Interviewer: This site on protein rep, from Enterobacteriaceae, mixes greasy side chains, charged groups and strand backbone, so a nanobody has to cover the first without leaving the others short of polar partners. The target, possibly one domain of the protein, is: PDARWMFLTLTVRNCAIGELGEILNRMNAAFQRLKDRKEFRPVQGWIRTTEVTRSSDGSAHPHFHTLMMVPPSMLSGDGYVKHARWVELWRECLRVSYDPNVDVQAVKPRKP

The starting nanobody is: QVQLVESGGGLVQPGGSLRLSCAASGFTFSSYIMTWVRQAPGKGPEWIATILTAGRTIYDDSTKGRFTISRDNAKNTLYLQMTSLKPEDTALYYCAKLDLGRGFSTNFASDYRGPGTQVTVSS

Backbone model:
């Protein structure tokens, strides 16, 4: 059946450079919790890349960029997850009290 | 046993072009989604592009319009055509076989990737 594709970008708030290793470990643990949540279970496969950007104040802003292969129901239908729900899930998995930034987009693979 | 061997890297001047190849054996190449990843010294691995079994492609924005992933299923070979190369493209480039039903983090070694081919972009 036709697979669909989504990009999911998961962030945390900026951290000091010296904290980055610990923060990335926490993000990894949070991602493991996220992939066990019922909303993530229909995801058929994923590629996750870590990006770290520097802010003007010298702090680090780590991101997980996740390309996901999903069934059509996750784009429209019973498996659809609203942006606010992705924020809530990521916050719960991170175990933080603030709302982290999340971006989610449907992706249309290019023809050759 | 799965085997992937990258080639085609080298030293090239900024603005130049290279075509990387990834020769595959030990699995039914045409049945798997394939991916290019790169890793620069001192940096984590970076996903570049993915090609689906039917030939459709997905790219990371960082190489917008400069890199093209393709495959030749008859030759069991994956390609990455790189143009307009910049010094920041300097990295070890790997191909990888994507395991469906699981995830792949570019931060971890995989039994389903090759040893890589070095691309160095320098004046």
């Amino acid at each position: 059946p036709d697979a669909r594709w989504m990009f999911l970008t998961l962030t945390v708030r900026n951290c000091a450079i010296g904290e980055l290793g610990e923060i990335l470990n926490r993000m990894n643990a949070a991602f493991q919790r996220l992939k066990d949540r019922k909303e993530f279970r229909p995801v058929q496969g994923w590629i996750r890349t870590t990006e770290v950007t520097r802010s003007s104040d010298g702090s680090a802003h780590p991101h997980f960029h996740t390309l996901m292969m999903v069934p059509p129901s996750m784009l429209s239908g019973d498996g659809y997850v609203k942006h606010a729900r992705w924020v809530e899930l990521w916050r719960e998995c991170l175990r933080v009290s603030y709302d982290p930034n999340v971006d989610v987009q449907a992706v249309k693979p290019r023809k050759p | 046993q799965v085997q992937l061997v990258e080639s085609g890297g080298g030293l090239v001047q900024p603005g130049g072009s290279l075509r990387l190849s990834c020769a595959a054996s030990g699995f039914t190449f045409s049945s798997y989604i394939m991916t290019w990843v790169r890793q620069a010294p001192g940096k984590g691995p970076e996903w570049i592009a993915t090609i689906l079994t039917a030939g459709r492609t997905i790219y990371d924005d960082s190489t917008k319009g400069r890199f093209t992933i393709s495959r030749d299923n008859a030759k069991n070979t994956l390609y990455l055509q790189m143009t307009s190369l910049k010094p920041e493209d300097t990295a070890l480039y790997y191909c990888a076989k994507l395991d469906l039903g699981r995830g792949f983090s570019t931060n971890f070694a995989s039994d389903y990737r090759g040893p890589g081919t070095q691309v160095t972009v320098s004046s």

How do they meet?

Designer: The binder's CDR2 lies against the target's Trp5 and the loop around Pro109, while CDR3 pairs with the target strand from Gln44 to Arg48. Numbering is sequential along each chain, with no antibody scheme. All structures and substitution effects here are computed predictions, not measurements.

Interviewer: The first mutant combines L52N and Y59D. What happens?

Designer: The binder's Leu52 rests on the target's Trp5 and Pro109, and Tyr59 on target Arg110. The pair is predicted to be deleterious, and no reliable binding arrangement emerges. Small polar residues probably give up useful packing, though I cannot divide the blame.

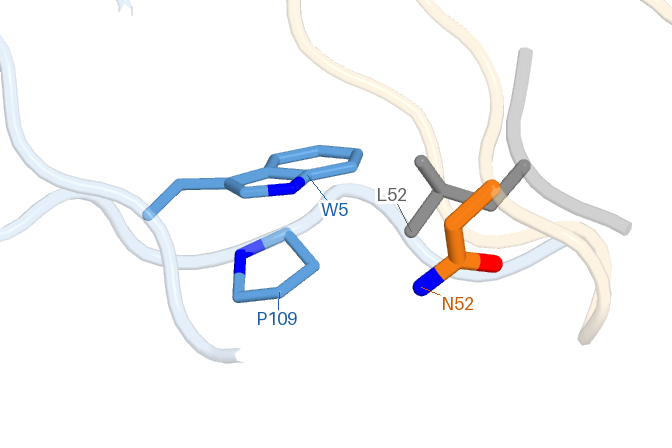
L52N beside target Trp5 and Pro109, with the old side chain gray, the new one orange and target residues blue. These views use one predicted model apiece and draw its polar contacts as dashes; a bond that most other predictions lack is treated as absent in the text.

Interviewer: What about T50M?

Designer: Thr50 in CDR2 only grazes the target's Ile47 and Leu67. Methionine is predicted to be strongly deleterious, leaving the nanobody's placement uncertain. There may be too little room for a longer side chain, however hydrophobic its neighbours.

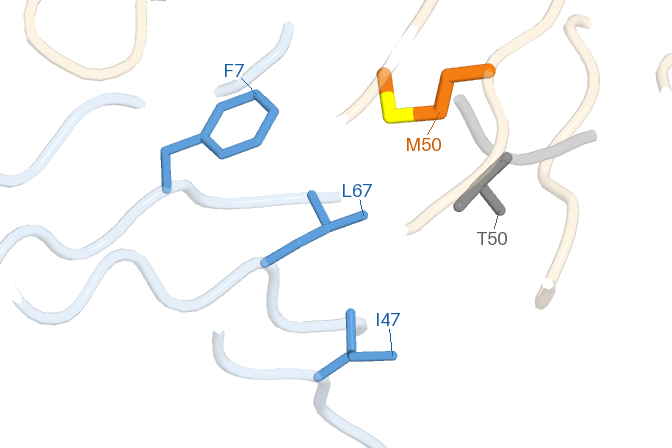
T50M with target Phe7, Ile47 and Leu67.

Interviewer: And L52N together with G103L?

Designer: Binder Leu52 covers target Trp5 and Pro109, while Gly103 in CDR3 just brushes target Trp46. This mutant is predicted to be strongly deleterious and yields no dependable complex. Lost packing at 52 or reduced backbone freedom at 103 could each contribute.

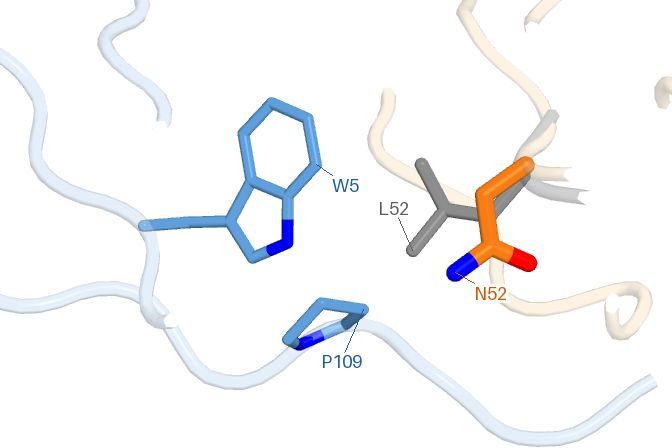
L52N, overlaid on the parent's pose, with target Trp5 and Pro109.

Interviewer: How do T57N and L100I fare?

Designer: The binder's Thr57 makes a backbone hydrogen bond with target Arg110, and its Leu100 touches target Met69. Together the substitutions are predicted to be strongly deleterious, with no trustworthy geometry to inspect. Both alter branching next to the backbone, which might change the loops' shapes, but neither is isolated.

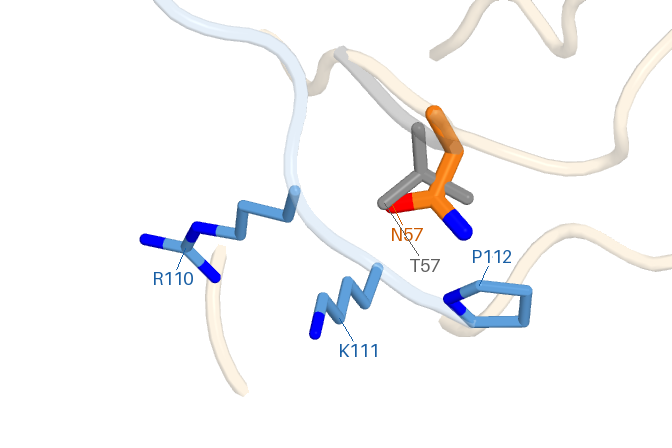
T57N with target Arg110, Lys111 and Pro112.

Interviewer: What does L52F do alone?

Designer: It replaces the leucine lying against the target's Trp5 and Pro109, and the prediction is strongly deleterious. No convincing pose remains. Phenylalanine is still hydrophobic, so I suspect its broad, rigid ring is the wrong shape for this space.

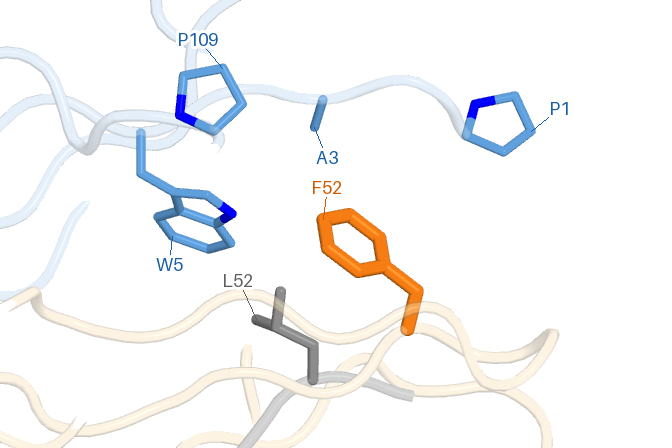
L52F with target Pro1, Ala3, Trp5 and Pro109.

Interviewer: And F104W, in CDR3?

Designer: Phe104 pairs its backbone with those of the target's Trp46 and Arg48. Tryptophan is predicted to be strongly deleterious, so the starting design is still the parent sequence. The mutant has no well-defined placement; perhaps the larger ring keeps the backbones from lining up.

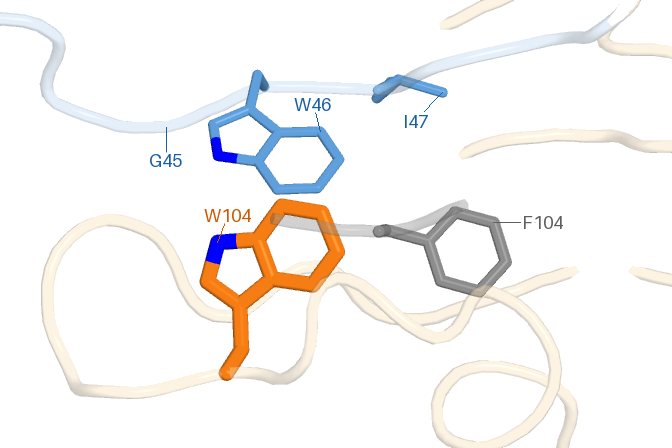
F104W, overlaid on the parent's pose, with target Gly45, Trp46 and Ile47.

Interviewer: Next door is S105D. How does it compare?

Designer: The binder's Ser105 hydrogen-bonds to target Arg48. Aspartate is predicted to be beneficial, and this mutant becomes the parent sequence. Asp105 forms a salt bridge with that arginine and leans on target Trp46. A negative carboxylate is plausibly a better partner for the positive side chain than a neutral hydroxyl.

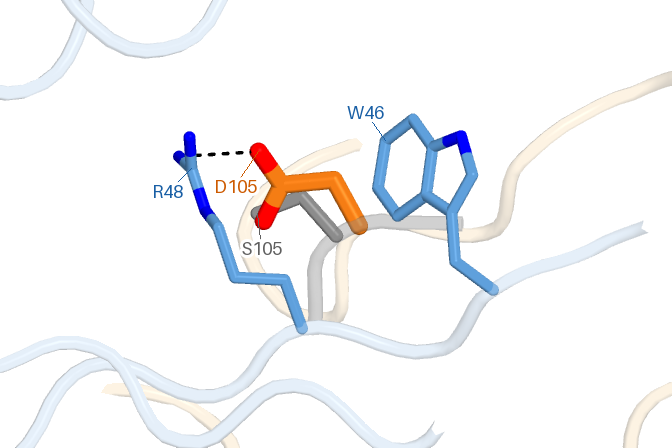
S105D with target Trp46 and Arg48.

Interviewer: What follows from R102K?

Designer: Binder Arg102 has only glancing contact with the target's Gln44, Gly45 and Trp46. The substitution is predicted to be neutral and is not kept. Lysine skims the same residues with the same charge, so the target probably sees little difference.

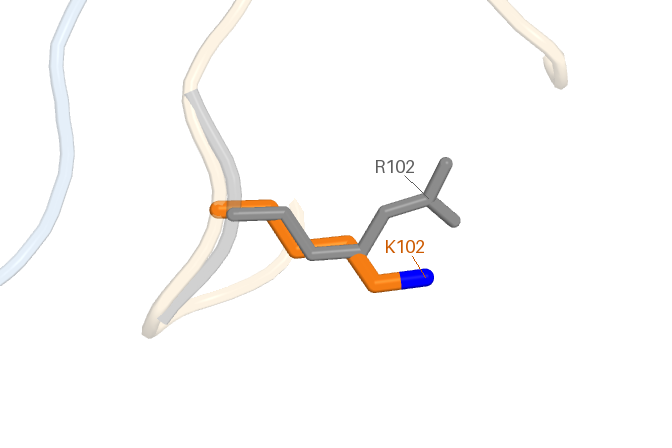
R102K, with no target residue near enough to be drawn.

Interviewer: How about R56G?

Designer: Arg56 in CDR2 lies along the target's Pro109, Arg110 and Lys111. Removing its side chain is predicted to be neutral, and the parent sequence keeps arginine. Glycine hardly reaches that loop, but binder Ile58 gains contact with target Phe7 and Val107. That may compensate, or the arginine may contribute little beside two positive residues.

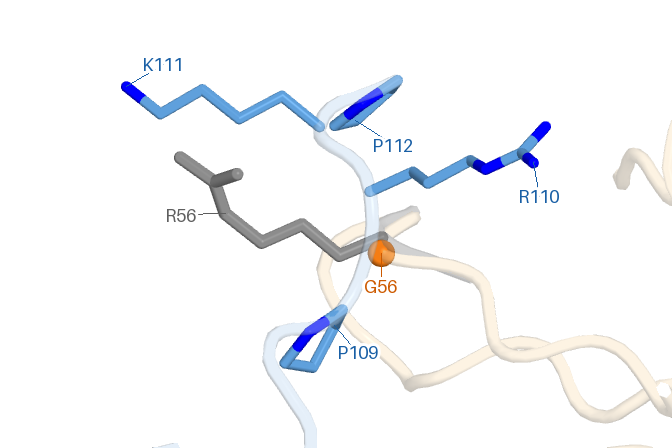
R56G with target Pro109, Arg110, Lys111 and Pro112.

Interviewer: What is the effect of T106A?

Designer: The binder's Thr106 holds the backbone of target Arg48 through both its own backbone and its hydroxyl. Alanine is predicted to be deleterious. The backbone pairing survives, but the side-chain hydrogen bond disappears, which is the likely cost.

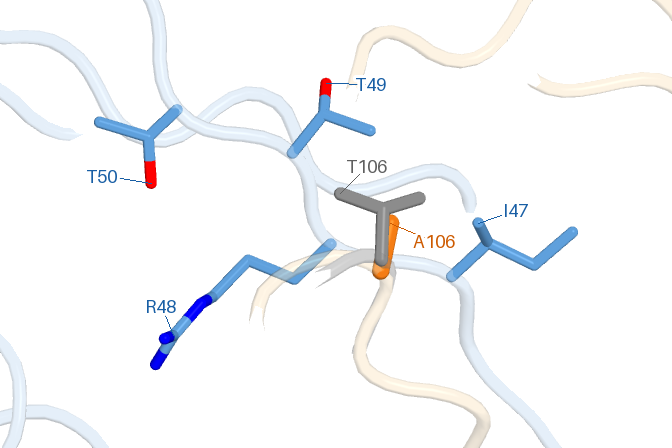
T106A with target Ile47, Arg48, Thr49 and Thr50.

Interviewer: And T106L, at the same position?

Designer: Again the threonine bonded to target Arg48 is replaced, and again the prediction is deleterious. Leucine keeps the backbone pairing and adds packing against target Ile47 and Thr49, but the binder's framework Trp47 loses its contacts with those two residues. Neither alanine nor leucine has a hydroxyl, which suggests that extra hydrophobic contact does not repay that missing bond.

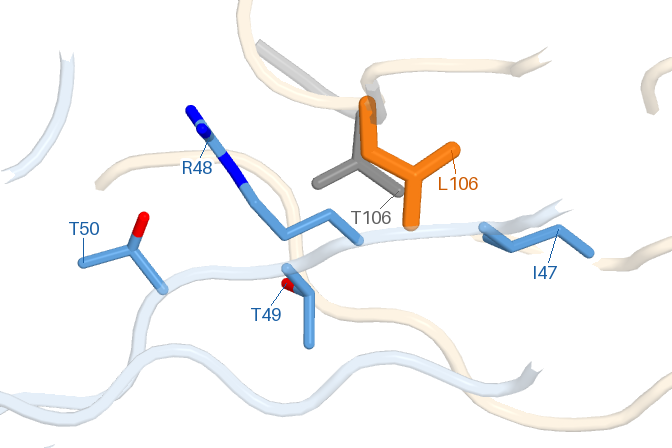
T106L with target Ile47, Arg48, Thr49 and Thr50.

Interviewer: How does L52F behave now that the parent sequence carries Asp105?

Designer: Binder Leu52 still sits on target Trp5 and Pro109. Phenylalanine is once more predicted to be strongly deleterious, without a credible docked structure. The salt bridge in CDR3 apparently cannot offset a poor fit in CDR2.

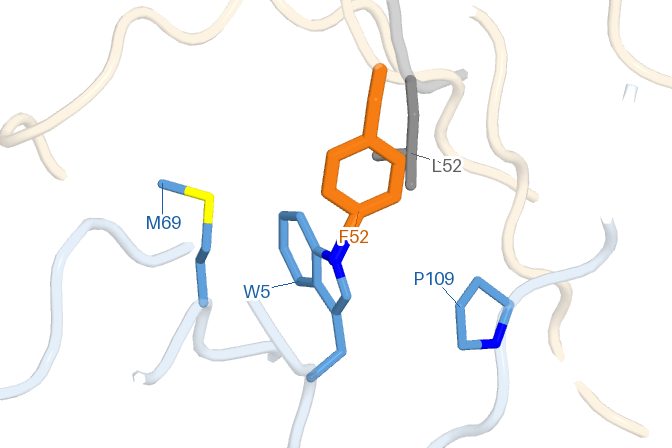
L52F with target Trp5, Met69 and Pro109.

Interviewer: What about L100F with A109L?

Designer: The binder's Leu100 touches target Met69, while its Ala109 has no consistent partner. This combination is predicted to be strongly beneficial and becomes the parent sequence. Phe100 spreads across the target's Trp5, Gly45, Trp46, Ile47 and Met69, whereas Leu109 only brushes target Ile47. Nearby, binder Arg102 gains a backbone bond to target Trp46, binder Gly101 loses one to target Gln44, and binder Thr106 settles against target Ile47. The contacts suggest that the ring fills a hydrophobic patch better, but the gain belongs to the pair.

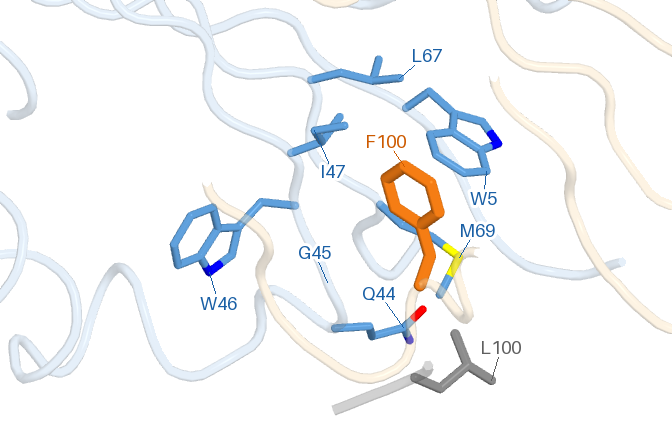
L100F with target Trp5, Gln44, Gly45, Trp46, Ile47, Leu67 and Met69.

Interviewer: Where does F104V stand?

Designer: Binder Phe104 now touches target Ile47 as well as pairing with target Trp46 and Arg48. Valine is predicted to be deleterious. It retains those contacts, and binder Ile58 gains one with target Phe7, but binder Arg102 loses its backbone bond to target Trp46. With both larger and smaller replacements disfavored, phenylalanine may be the size that best supports this loop.

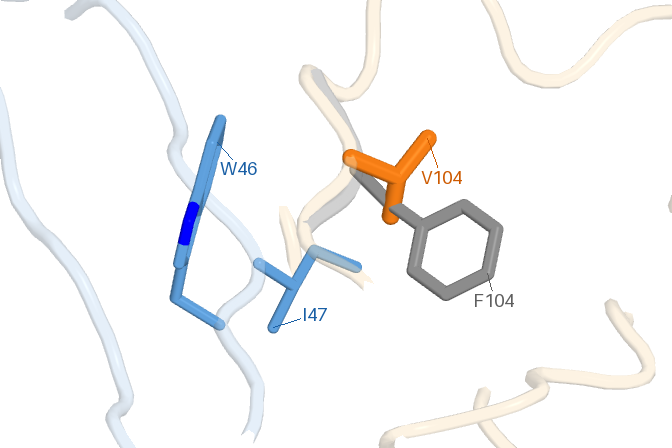
F104V with target Trp46 and Ile47.

Interviewer: What happens with G101P and T106A together?

Designer: Binder Gly101 scarcely meets target Gln44, while binder Thr106 touches target Ile47 and bonds to target Arg48. The prediction is strongly deleterious. Proline grazes target Gln44 and Gly45, and alanine keeps only the backbone pairing. Binder Phe100 loses contact with target Trp46 and Ile47, and binder Trp47 loses its bond to target Thr49, although binder Leu98 picks up target Ile47. T106A alone costs less in an earlier parent sequence, so proline may add harm by constraining the loop.

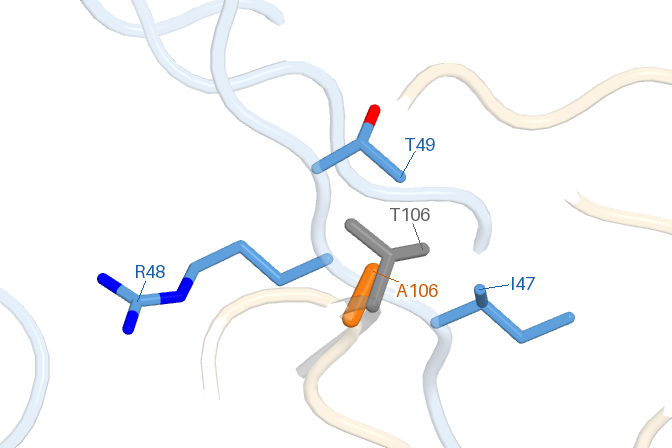
T106A with target Ile47, Arg48 and Thr49.

Interviewer: And F100L combined with G103W?

Designer: The binder's Phe100 spans the target patch around Trp5, Ile47 and Met69, and its Gly103 lightly touches target Trp46. This mutant is predicted to be strongly deleterious. Leucine reaches only target Met69, while the new tryptophan lies against target Lys35 and Trp46. Binder Leu109 is still present, so the result fits an important role for Phe100, but bulk at 103 could be harmful too.

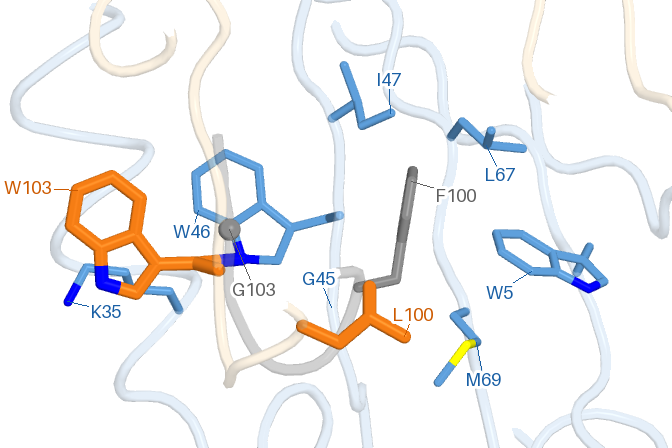
F100L and G103W with target Trp5, Lys35, Gly45, Trp46, Ile47, Leu67 and Met69.

Interviewer: Back in CDR2, what does I58A do?

Designer: Ile58 nestles among the target's Trp5, Leu67, Val107 and Pro109. Trimming it to alanine is predicted to be strongly deleterious, and the complex is no longer confidently modelled. A methyl group probably cannot bridge these hydrophobic residues from the strands and the loop.

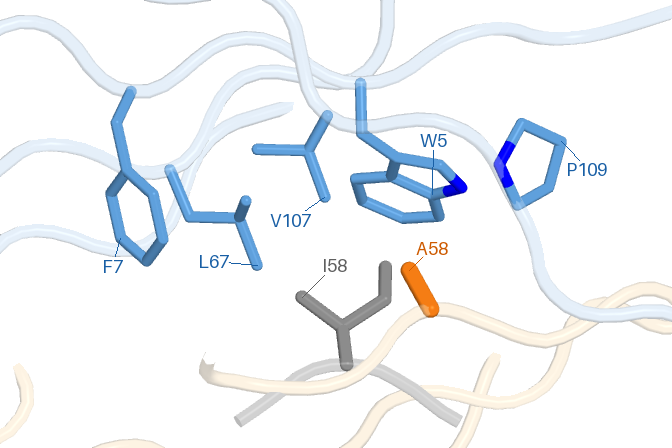
I58A with target Trp5, Phe7, Leu67, Val107 and Pro109.

Interviewer: How does G101K turn out?

Designer: Binder Gly101 makes only marginal contact with target Gln44. Lysine is predicted to be beneficial and is carried forward. It merely skirts target Gln44 and Gly45, while binder Ile58 gains packing against target Phe7. The lysine's own contacts do not explain the improvement.

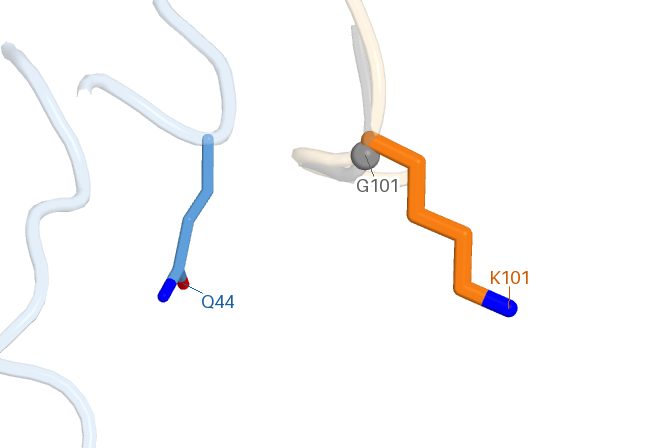
G101K with target Gln44.

Interviewer: Which design is best overall?

Designer: The one carrying L100F, G101K, S105D and A109L. Together they are predicted to be strongly beneficial relative to the start, and the interface is confidently modelled. Its sequence is: QVQLVESGGGLVQPGGSLRLSCAASGFTFSSYIMTWVRQAPGKGPEWIATILTAGRTIYDDSTKGRFTISRDNAKNTLYLQMTSLKPEDTALYYCAKLDFKRGFDTNFLSDYRGPGTQVTVSS

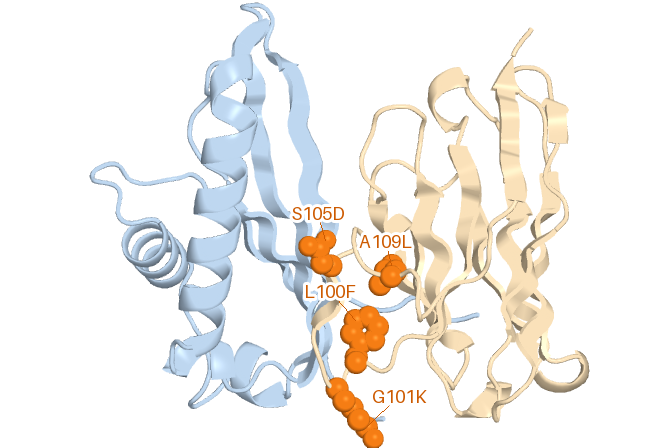
The whole final complex, with the target pale blue, the binder pale orange and side chains that differ from the start as orange spheres.

Interviewer: So what does this target want from a binder?

Designer: The predictions favor closely fitted hydrophobic cover over the target's Trp5, Phe7, Ile47, Leu67, Met69 and Pro109. The binder supplies it chiefly through framework Trp47, the aliphatic Leu52 and Ile58, and the aromatic Phe100, whose benefit is seen in company with Leu109.

They also favor a CDR3 that pairs its backbone with the target strand through binder positions 102, 104 and 106. Phenylalanine is preferred at 104, an acidic side chain at 105 to meet target Arg48, and threonine at 106 to bond to that arginine's backbone. Lysine is favored at binder position 101 for unclear reasons, while 56 tolerates glycine and 102 tolerates lysine.

On the binder, the predictions argue against phenylalanine at 52, methionine at 50, shrinking 58, resizing 104 or removing the hydroxyl at 106. Asparagine at 52, proline at 101 and bulk at 103 also look unfavorable, though that evidence comes only from double mutants.